Designing a nanobody against a Lachnospiraceae RNA-binding protein

The target was an RNA-binding protein from a Lachnospiraceae bacterium, possibly a single domain of it.

Target sequence: MKGEFAGSVSGHDKGRIYVIIEEHEDSVMLCDGKHRTLDRLKKKNRKHVQIVKRHIFNEVIIEKLSGGEEVTDEEIKRAIRLYCRERGNDSILKGDRTGSN

Starting nanobody, numbered sequentially along the chain: QVQLVESGGGLVQAGGSLRLSCAASGSTSRIYAMGWYRQAPGKERELVAAIYNSRSSTYYADSVKGRFTISRDNAKNTVYLQMNSLKPEDTAVYYCAAADVETFTVYWGQGTQVTVSS

Folding the sequences together gives this model.
């Protein structure tokens, strides 16, 4: 669902956490506010992401997206960091990024 | 800075009820949402219920829908979790949480133990 957190389960970004910005029949459009910003979404097959447990900030993002309020890359990045820290490092963002490679 | 104080936990038999309270104090004007998480031993903390200021909307985890009700008393800056038809699997430490959307920070209470015996 739009605004939910999703983890990549395959590919070079396996283990990375995103917010779902758009849903399509076979794919989702993803943003982490860092590697993939709102103006440069990542497309992944639905089969290659797993919806993670609901966080209080998921509902904040859902409300903003539904109500037409602006969501920013910084807000998305911070929400993902909070989620990851609260899970006790069990899903710390990992994977390769092309910026340094 | 926001301080959260939980109360109302305890020991109850299966099928029973408890009401949790969470009083917020400090710089609460920017709190967009308040809610309850729970954590059982050896398990990840999970969001159980949340209530949102601007739309009176609520969230409930599937495991508690129809049994738990979250509510808010804005005059007291307090949220409540009415827990009915309690089951042993509801046994956990329950944490109040408050979301500040200006700083994207979550404030946490100290936790209150809920134990449901069979």
């Amino acid at each position: 669902m739009k605004g939910e957190f999703a983890g990549s389960v395959s590919g070079h970004d396996k283990g990375r956490i995103y917010v779902i910005i758009e849903e399509h029949e076979d794919s989702v459009m993803l943003c982490d506010g860092k590697h993939r910003t709102l103006d440069r979404l990542k497309k992944k097959n639905r089969k290659h992401v797993q919806i993670v447990k609901r966080h209080i900030f998921n509902e904040v993002i859902i409300e903003k997206l539904s109500g037409g309020e602006e969501v920013t890359d910084e807000e998305i990045k911070r929400a993902i960091r909070l989620y990851c820290r609260e899970r006790g490092n069990d899903s710390i963002l990992k994977g390769d990024r092309t910026g340094s490679n | 800075q926001v301080q959260l104080v939980e109360s109302g936990g305890g020991l109850v038999q299966a099928g029973g009820s408890l009401r949790l309270s969470c009083a917020a104090s400090g710089s609460t004007s920017r709190i967009y949402a308040m809610g309850w998480y729970r954590q059982a031993p050896g398990k990840e903390r999970e969001l159980v219920a949340a209530i949102y200021n601007s739309r009176s909307s609520t969230y409930y985890a599937d495991s508690v829908k129809g049994r738990f009700t979250i509510s808010r008393d804005n005059a007291k800056n307090t949220v409540y979790l009415q827990m009915n038809s309690l089951k042993p699997e509801d046994t956990a430490v329950y944490y109040c949480a408050a979301a500040d959307v200006e700083t994207f920070t979550v404030y946490w209470g100290q936790g209150t133990q809920v134990t449901v015996s069979s």

All structures and outcomes here were computed rather than measured.

The first mutant of the template (the best design so far, initially the starting nanobody) combined Gly35Ser, Tyr52Arg, Ser57Arg and Phe104Tyr. Gly35 had grazed target Ile56, while in CDR2 Tyr52 lay against target Glu59 and Ser57 hydrogen-bonded to target Glu63. Phe104, in CDR3, rested on the target's Phe57, Glu75, Arg78 and Ala79. Under these substitutions, predicted affinity fell sharply. No reliable complex emerged, and the blame could not be divided among them.

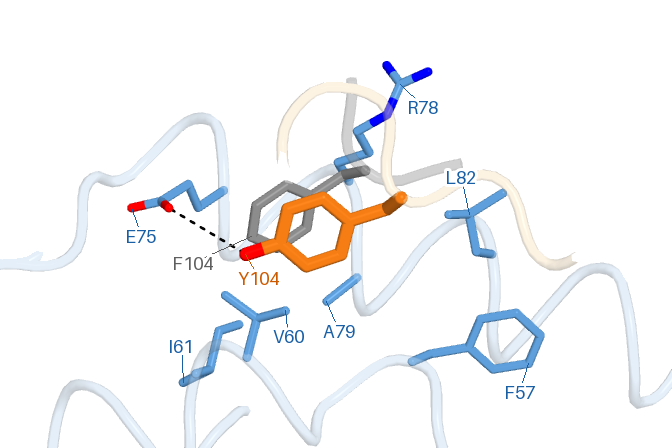
Phe104Tyr near target Phe57, Glu75, Arg78 and Ala79, with the old side chain gray, the new one orange and target residues blue. Dashes in these pictures mark polar contacts in a single prediction; some don't hold up in repeat predictions, and the text doesn't count them.

Arg55Tyr replaced a CDR2 arginine that formed a salt bridge with target Glu63. With tyrosine in place, the binder was predicted to underperform the template badly. Its position on the target became uncertain. This arrangement may have relied on the charge pair, or had no room for a rigid ring.

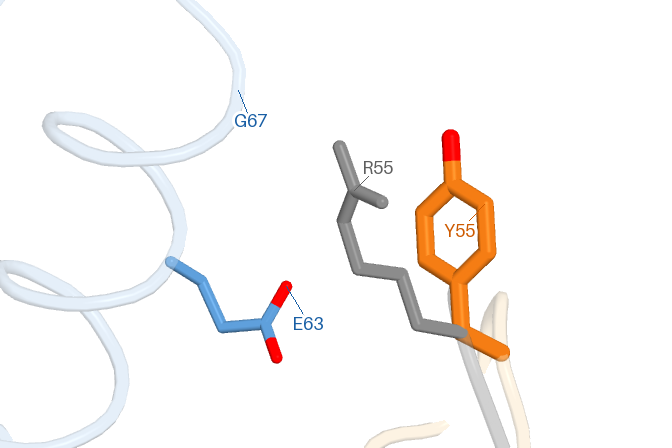
Arg55Tyr laid onto the template's pose, near target Glu63 and Gly67.

Thr105Glu changed a CDR3 residue that only brushed target Phe57 and Leu82. For this mutant, computed binding was essentially steady, and the template was kept. The glutamate still skimmed target Phe57, suggesting a peripheral position where the charge found no partner.

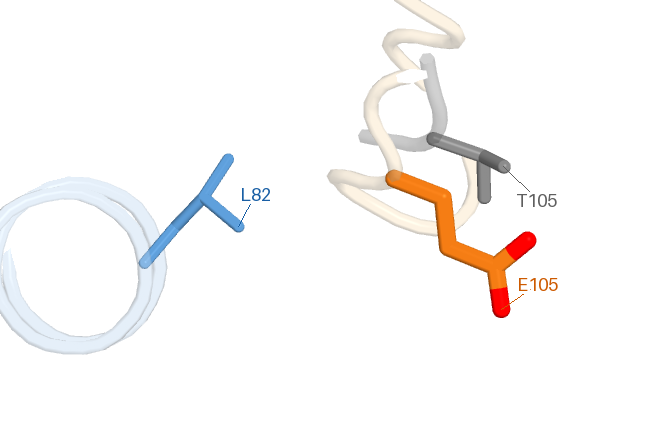
Thr105Glu near target Leu82.

Tyr32Leu removed a CDR1 ring that leaned on target Val60 and Glu63. Under this substitution, predicted affinity went up, and the mutant became the template. Leu32 made no persistent contact with the target, so the contacts did not explain the gain. The smaller side chain may have let neighboring residues settle more comfortably.

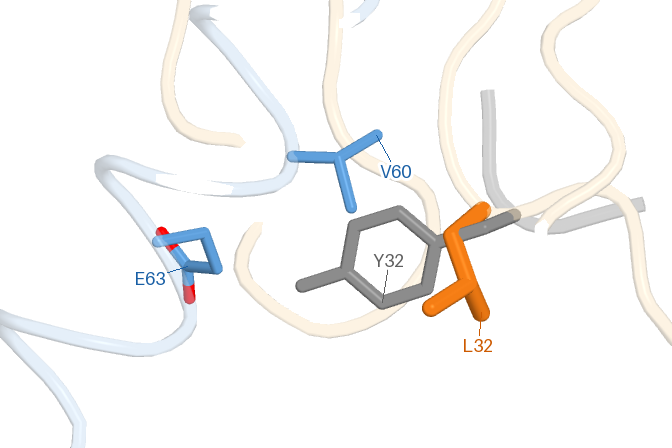
Tyr32Leu near target Val60 and Glu63.

Phe104Glu put an acid in place of the ring lying on target Phe57, Glu75 and Arg78. With it, the binder underperformed the template in the prediction. Glu104 kept only the contact with target Arg78, although binder Ser57 now pressed against target Glu63. In this pose, the glutamate apparently gave up aromatic packing without gaining a salt bridge.

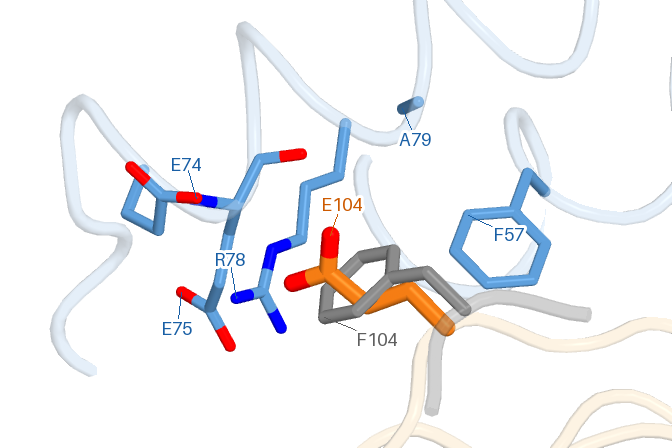
Phe104Glu near target Phe57, Glu75 and Arg78.

Tyr52Ser, Arg55Leu, Phe104Leu and Thr105Pro came together. In the template, Tyr52 covered target Glu59, Val60 and Glu63, and Arg55 paired with that same Glu63. Phe104 sat on target Phe57, Glu75 and Arg78, with Thr105 at the margin. For this combination, predicted binding was far lower. The mutant could not be placed with confidence, plausibly because two rings and a salt bridge were lost at once.

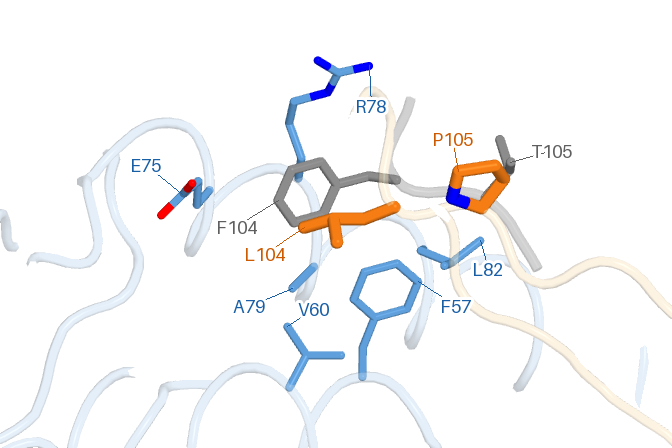
Phe104Leu and Thr105Pro laid onto the template's pose, near target Phe57, Arg78 and Leu82.

Glu102Asp, Phe104Ile, Thr105Val and Val106Thr all fell in CDR3. Glu102 had no lasting target contact and Thr105 very little, whereas Phe104 and Val106 both met target Phe57, and Val106 also reached target Ile56. Under these substitutions, modelled affinity dropped steeply. No dependable pose was found. Changes that looked conservative may together have loosened the loop's hold on this hydrophobic patch.

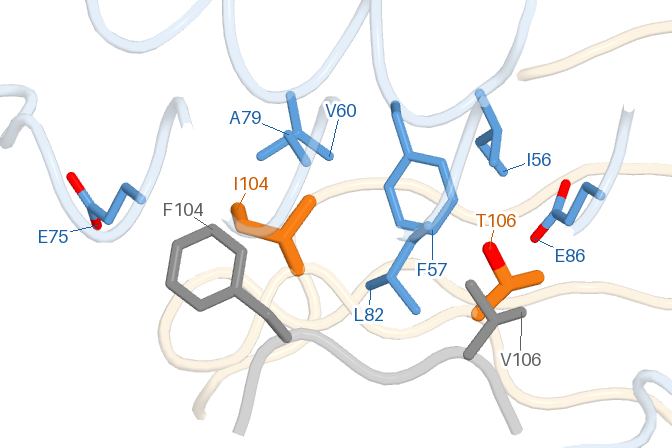
Phe104Ile and Val106Thr near target Ile56, Phe57 and Leu82.

Gly35Leu, Tyr52Gln, Phe104Tyr and Val106Ala were combined next. Gly35 lay just within reach of target Ile56, Tyr52 spanned target Glu59, Val60 and Glu63, and Phe104 and Val106 shared target Phe57. With these in place, the binder was predicted to fall far short of the template. The model gave no trustworthy complex. Crowding at position 35 and lost packing elsewhere were both possible causes.

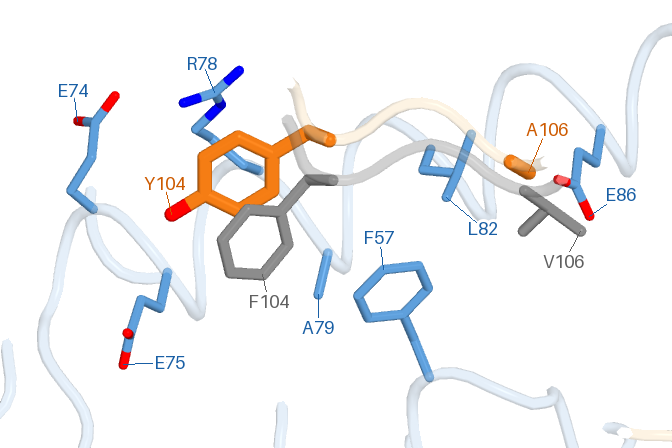
Phe104Tyr and Val106Ala laid onto the template's pose, near target Phe57, Arg78 and Leu82.

Tyr52Arg and Val101Leu altered residues in CDR2 and CDR3 that both touched target Val60, the tyrosine also contacting target Glu59 and Glu63. For this pair, computed binding was lower. Arg52 kept those neighbors and hydrogen-bonded to the backbone of target Val60, while Leu101 added target Phe57. The extra contacts did not account for the decline, though the arginine formed no salt bridge that might have repaid the cost of burying its charge.

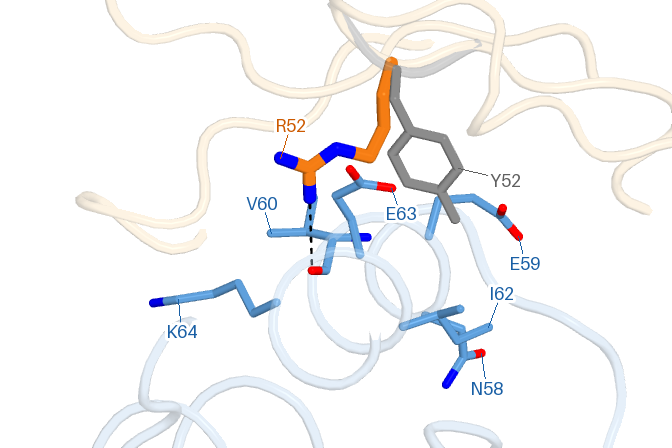
Tyr52Arg near target Glu59, Val60 and Glu63.

Another mutant joined Ala33Val, Tyr52Arg, Phe104Glu and Val106Ser. Ala33, in CDR1, had lightly touched target Ile56 and Val60, and Tyr52 lay over target Glu59, Val60 and Glu63. Phe104 and Val106 were the CDR3 residues flanking target Phe57. Under these substitutions, predicted affinity rose, and the mutant became the template.

The nanobody shifted on the target. Val33 settled against target Ile56 and Glu59, and Arg52 formed salt bridges with target Glu59 and Glu63, despite the like charge of target Arg54 nearby. Glu104 paired with target Arg81 and Arg85, and Ser106 hydrogen-bonded to target Glu86. In the binder's framework, Tyr37 gained a hydrogen bond to target His55, Arg45 reached target Ile92 and Leu47 reached target Ile56. Binder Ala99 and Val101 let go of target Phe57 and Val60, respectively. Tyr52Arg and Phe104Glu had each appeared in weaker mutants, so the shift probably mattered by giving their charges partners. No single substitution could be credited.

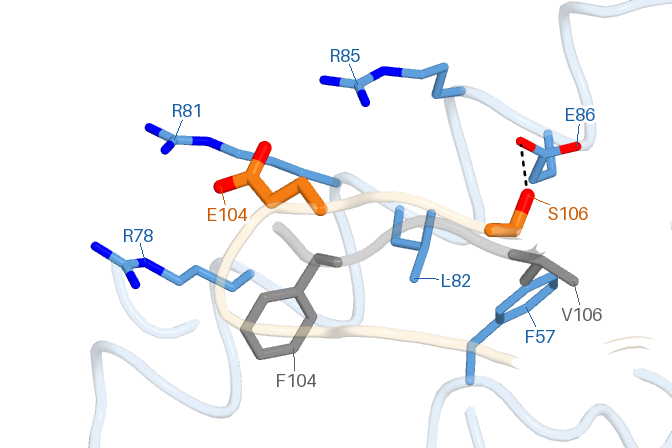
Phe104Glu and Val106Ser near target Arg81, Arg85 and Glu86, with the old binder laid onto the new pose.

Val33Trp and Thr105Leu enlarged a residue nestled against target Ile56 and Glu59 and another on the fringe of target Leu82 and Arg85. With both in place, the binder was expected to bind far less well than the template. No convincing pose remained. Tryptophan may have been too large for the valine's space, though the leucine could also have been responsible.

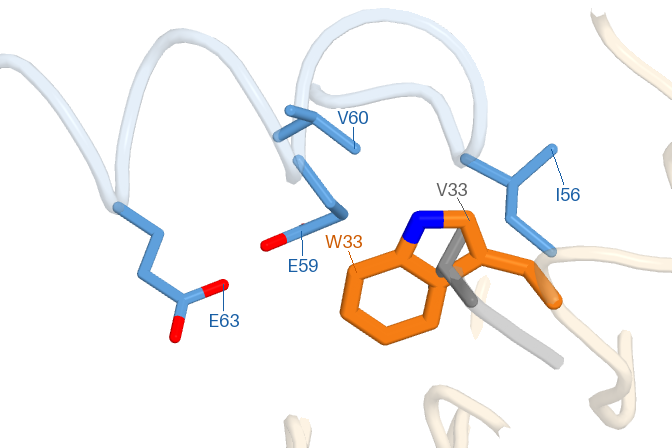
Val33Trp near target Ile56, Glu59 and Val60.

Val33Lys, Ala97Trp, Ala99Met and Glu104Gln changed three small residues around target Ile56, along with the acid that paired with target Arg81 and Arg85. For this mutant, predicted binding was much lower. The complex could not be modelled reliably. Added bulk and charge beside the isoleucine, or the loss of the salt bridges, could each have contributed.

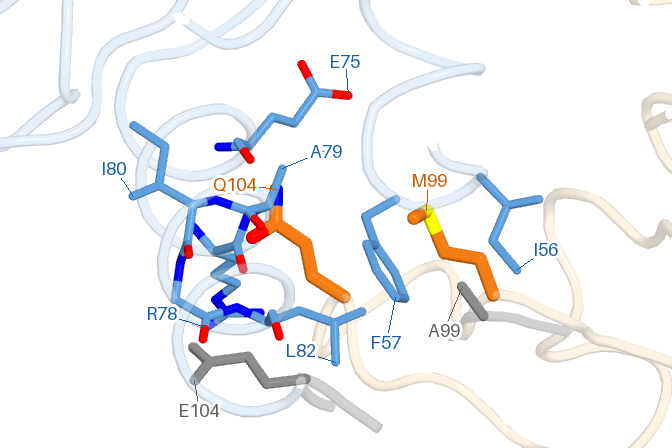
Glu104Gln and Ala99Met laid onto the template's pose, near target Ile56, Arg78 and Arg81.

Arg55Ser and Thr105Arg replaced an arginine that now bridged target Glu63 and Glu69 and the threonine bordering target Leu82 and Arg85. Under this pair, computed affinity held about steady, and the template stayed. Ser55 only grazed target Glu63, as Arg105 did target Leu82. The Arg55 salt bridges therefore seemed dispensable in this pose, unless the other substitution offset their loss.

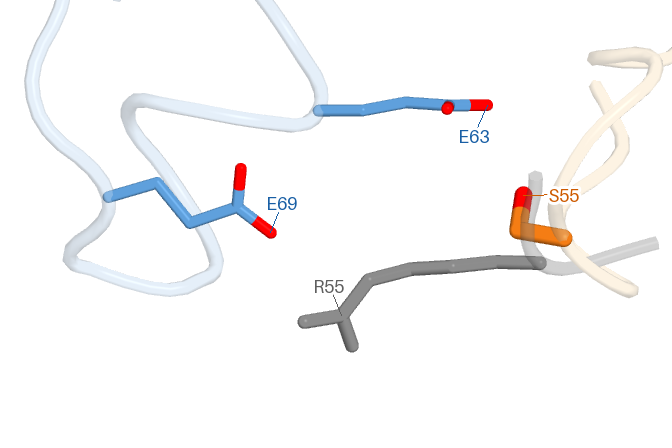
Arg55Ser near target Glu63 and Glu69.

Arg55Ser was then paired with Thr105Val, removing the same salt bridges and the same marginal threonine. With these in place, the binder fell far below the template in predicted binding. Ser55 hydrogen-bonded to target Glu63, and Val105 had no stable contact. Binder Arg45, Leu47 and Glu104 lost their packing against target Ile92, Ile56 and Arg81, respectively, while binder Tyr59 gained target Glu59, and binder Ala99 and Ser106 gained target Phe57. Only position 105 differed from the preceding mutant, which suggested that a hydrophobic residue there could unsettle the interface indirectly.

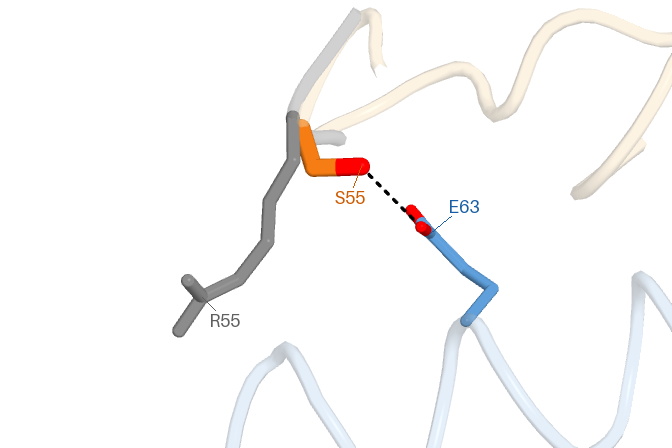
Arg55Ser near target Glu63, with the old binder laid onto the new pose.

Leu32Gly, Arg52Asn, Arg55Asn and Ser106Leu touched all three loops. Leu32 had come to rest on target Val60, the arginines between them engaged target Glu59, Glu63 and Glu69, and Ser106 bonded to target Glu86. For this set, modelled binding was far lower. No credible pose was obtained, perhaps because CDR2 lost its charge pairs just as CDR3 lost a hydrogen bond.

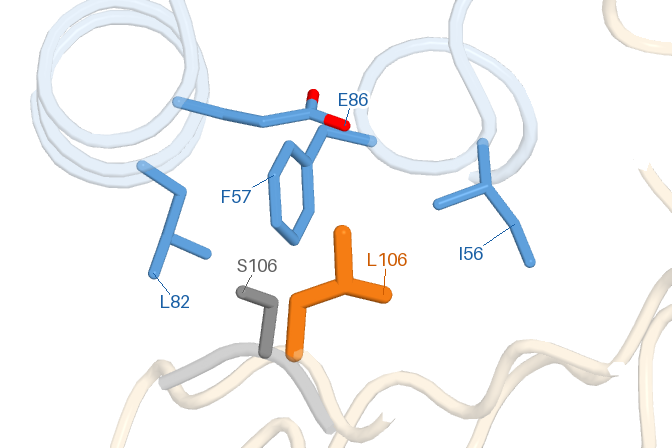
Ser106Leu near target Phe57, Leu82 and Glu86.

Ser54Tyr and Thr105Leu replaced a CDR2 serine with no regular target contact and the threonine beside target Leu82 and Arg85. Under these substitutions, predicted affinity went down sharply. The binding position was again unresolved. The tyrosine was not tested alone, but the result fitted the earlier difficulty with hydrophobic residues at position 105.

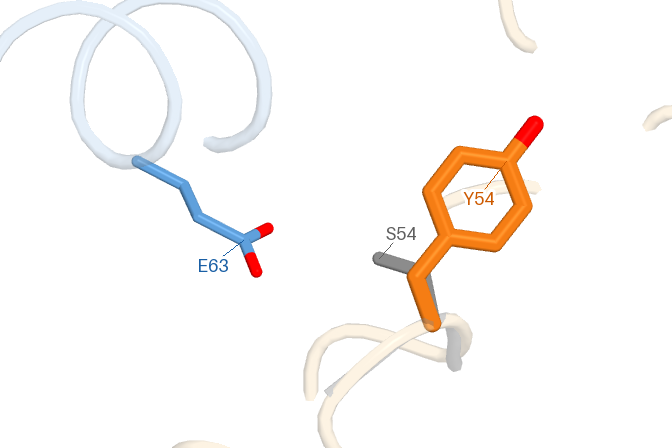
Ser54Tyr laid onto the template's pose, near target Glu63.

Thr28Ile, Leu32Asn, Arg55Ser and Ala99Leu followed. Thr28, in CDR1, stood clear of the target, Leu32 touched target Val60, Arg55 paired with target Glu63 and Glu69, and Ala99 met target Ile56. With these in place, the binder was predicted roughly to match the template, which was retained. Ile28 stayed out of contact, Asn32 skimmed target Val60, and Ser55 hydrogen-bonded to target Glu63. Leu99 extended to target Phe57 and Leu82, but binder Arg52 lost its salt bridge to target Glu63 and binder Val101 left target Arg78 and Ala79. Gains and losses apparently cancelled.

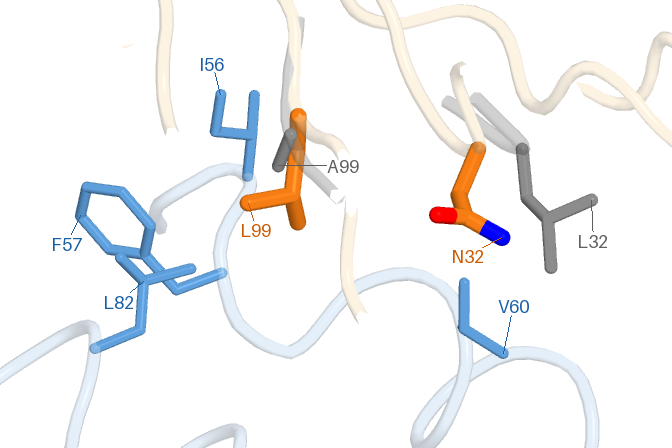
Ala99Leu and Leu32Asn near target Ile56, Phe57, Val60 and Leu82.

Ser54Arg and Glu102Ala changed the unengaged CDR2 serine and a CDR3 glutamate that had a backbone hydrogen bond with target Arg78. For this pair, predicted binding was higher, and the mutant became the template. The binder's new Arg54 formed salt bridges with target Glu63 and Glu69 and lay along target Lys64. Ala102 kept the backbone bond, and binder Glu104 added a salt bridge to target Arg78. Binder Leu32 left target Val60, and binder Arg52 gave up its pairing with target Glu63. Better charge matching in both loops was the likely benefit, although neither substitution was isolated.

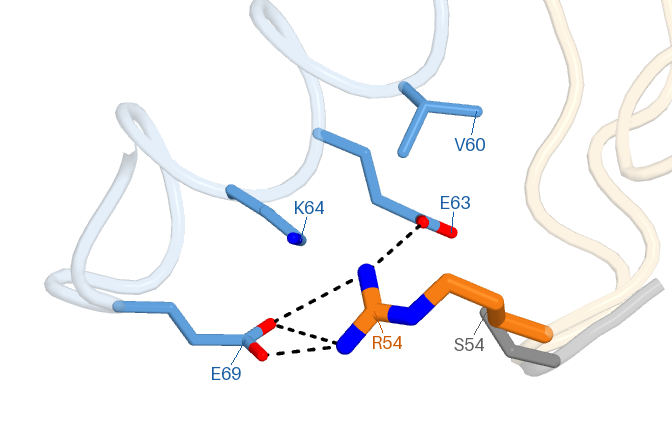
Ser54Arg near target Glu63, Lys64 and Glu69.

That mutant was the best overall, with a confidently modelled interface and far better predicted binding than the starting nanobody. It carried Tyr32Leu, Ala33Val, Tyr52Arg, Ser54Arg, Glu102Ala, Phe104Glu and Val106Ser.

Final sequence: QVQLVESGGGLVQAGGSLRLSCAASGSTSRILVMGWYRQAPGKERELVAAIRNRRSSTYYADSVKGRFTISRDNAKNTVYLQMNSLKPEDTAVYYCAAADVATETSYWGQGTQVTVSS

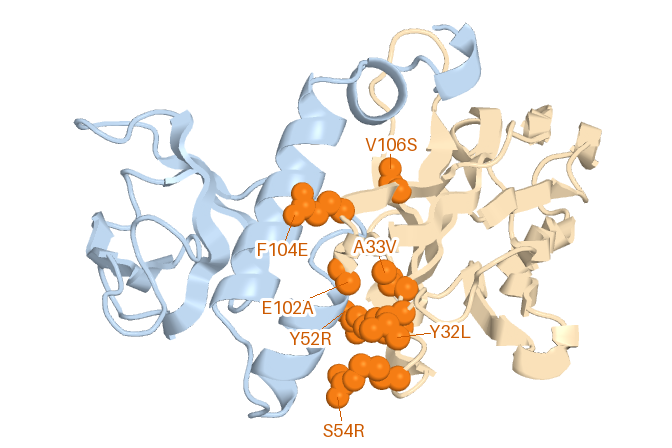
The whole final complex, with the target pale blue, the binder pale orange and side chains that differ from the start as orange spheres.

For this target, the predictions favored opposite charges on two loops, around a modest hydrophobic center. The target's acidic Glu59, Glu63 and Glu69 suited arginines at binder positions 52, 54 and 55, of which Arg55 seemed replaceable by serine once the pose had shifted. The target's basic Arg78, Arg81 and Arg85 suited glutamate at binder position 104, and target Glu86 suited a small hydrogen-bond donor at 106. Target Ile56 was held by the binder's compact Val33 and Ala99 and its framework Tyr37 and Leu47, while binder Arg45 and Trp108 covered target Ile92. Leucine was preferred to tyrosine at binder position 32.

The predictions disfavored tyrosine at binder position 55 and, less certainly because other substitutions accompanied them, large residues at 33 and hydrophobic ones at 105. They also argued against adding charges without partners: arginine at 52 and glutamate at 104 were favored only in a combination that let them form salt bridges.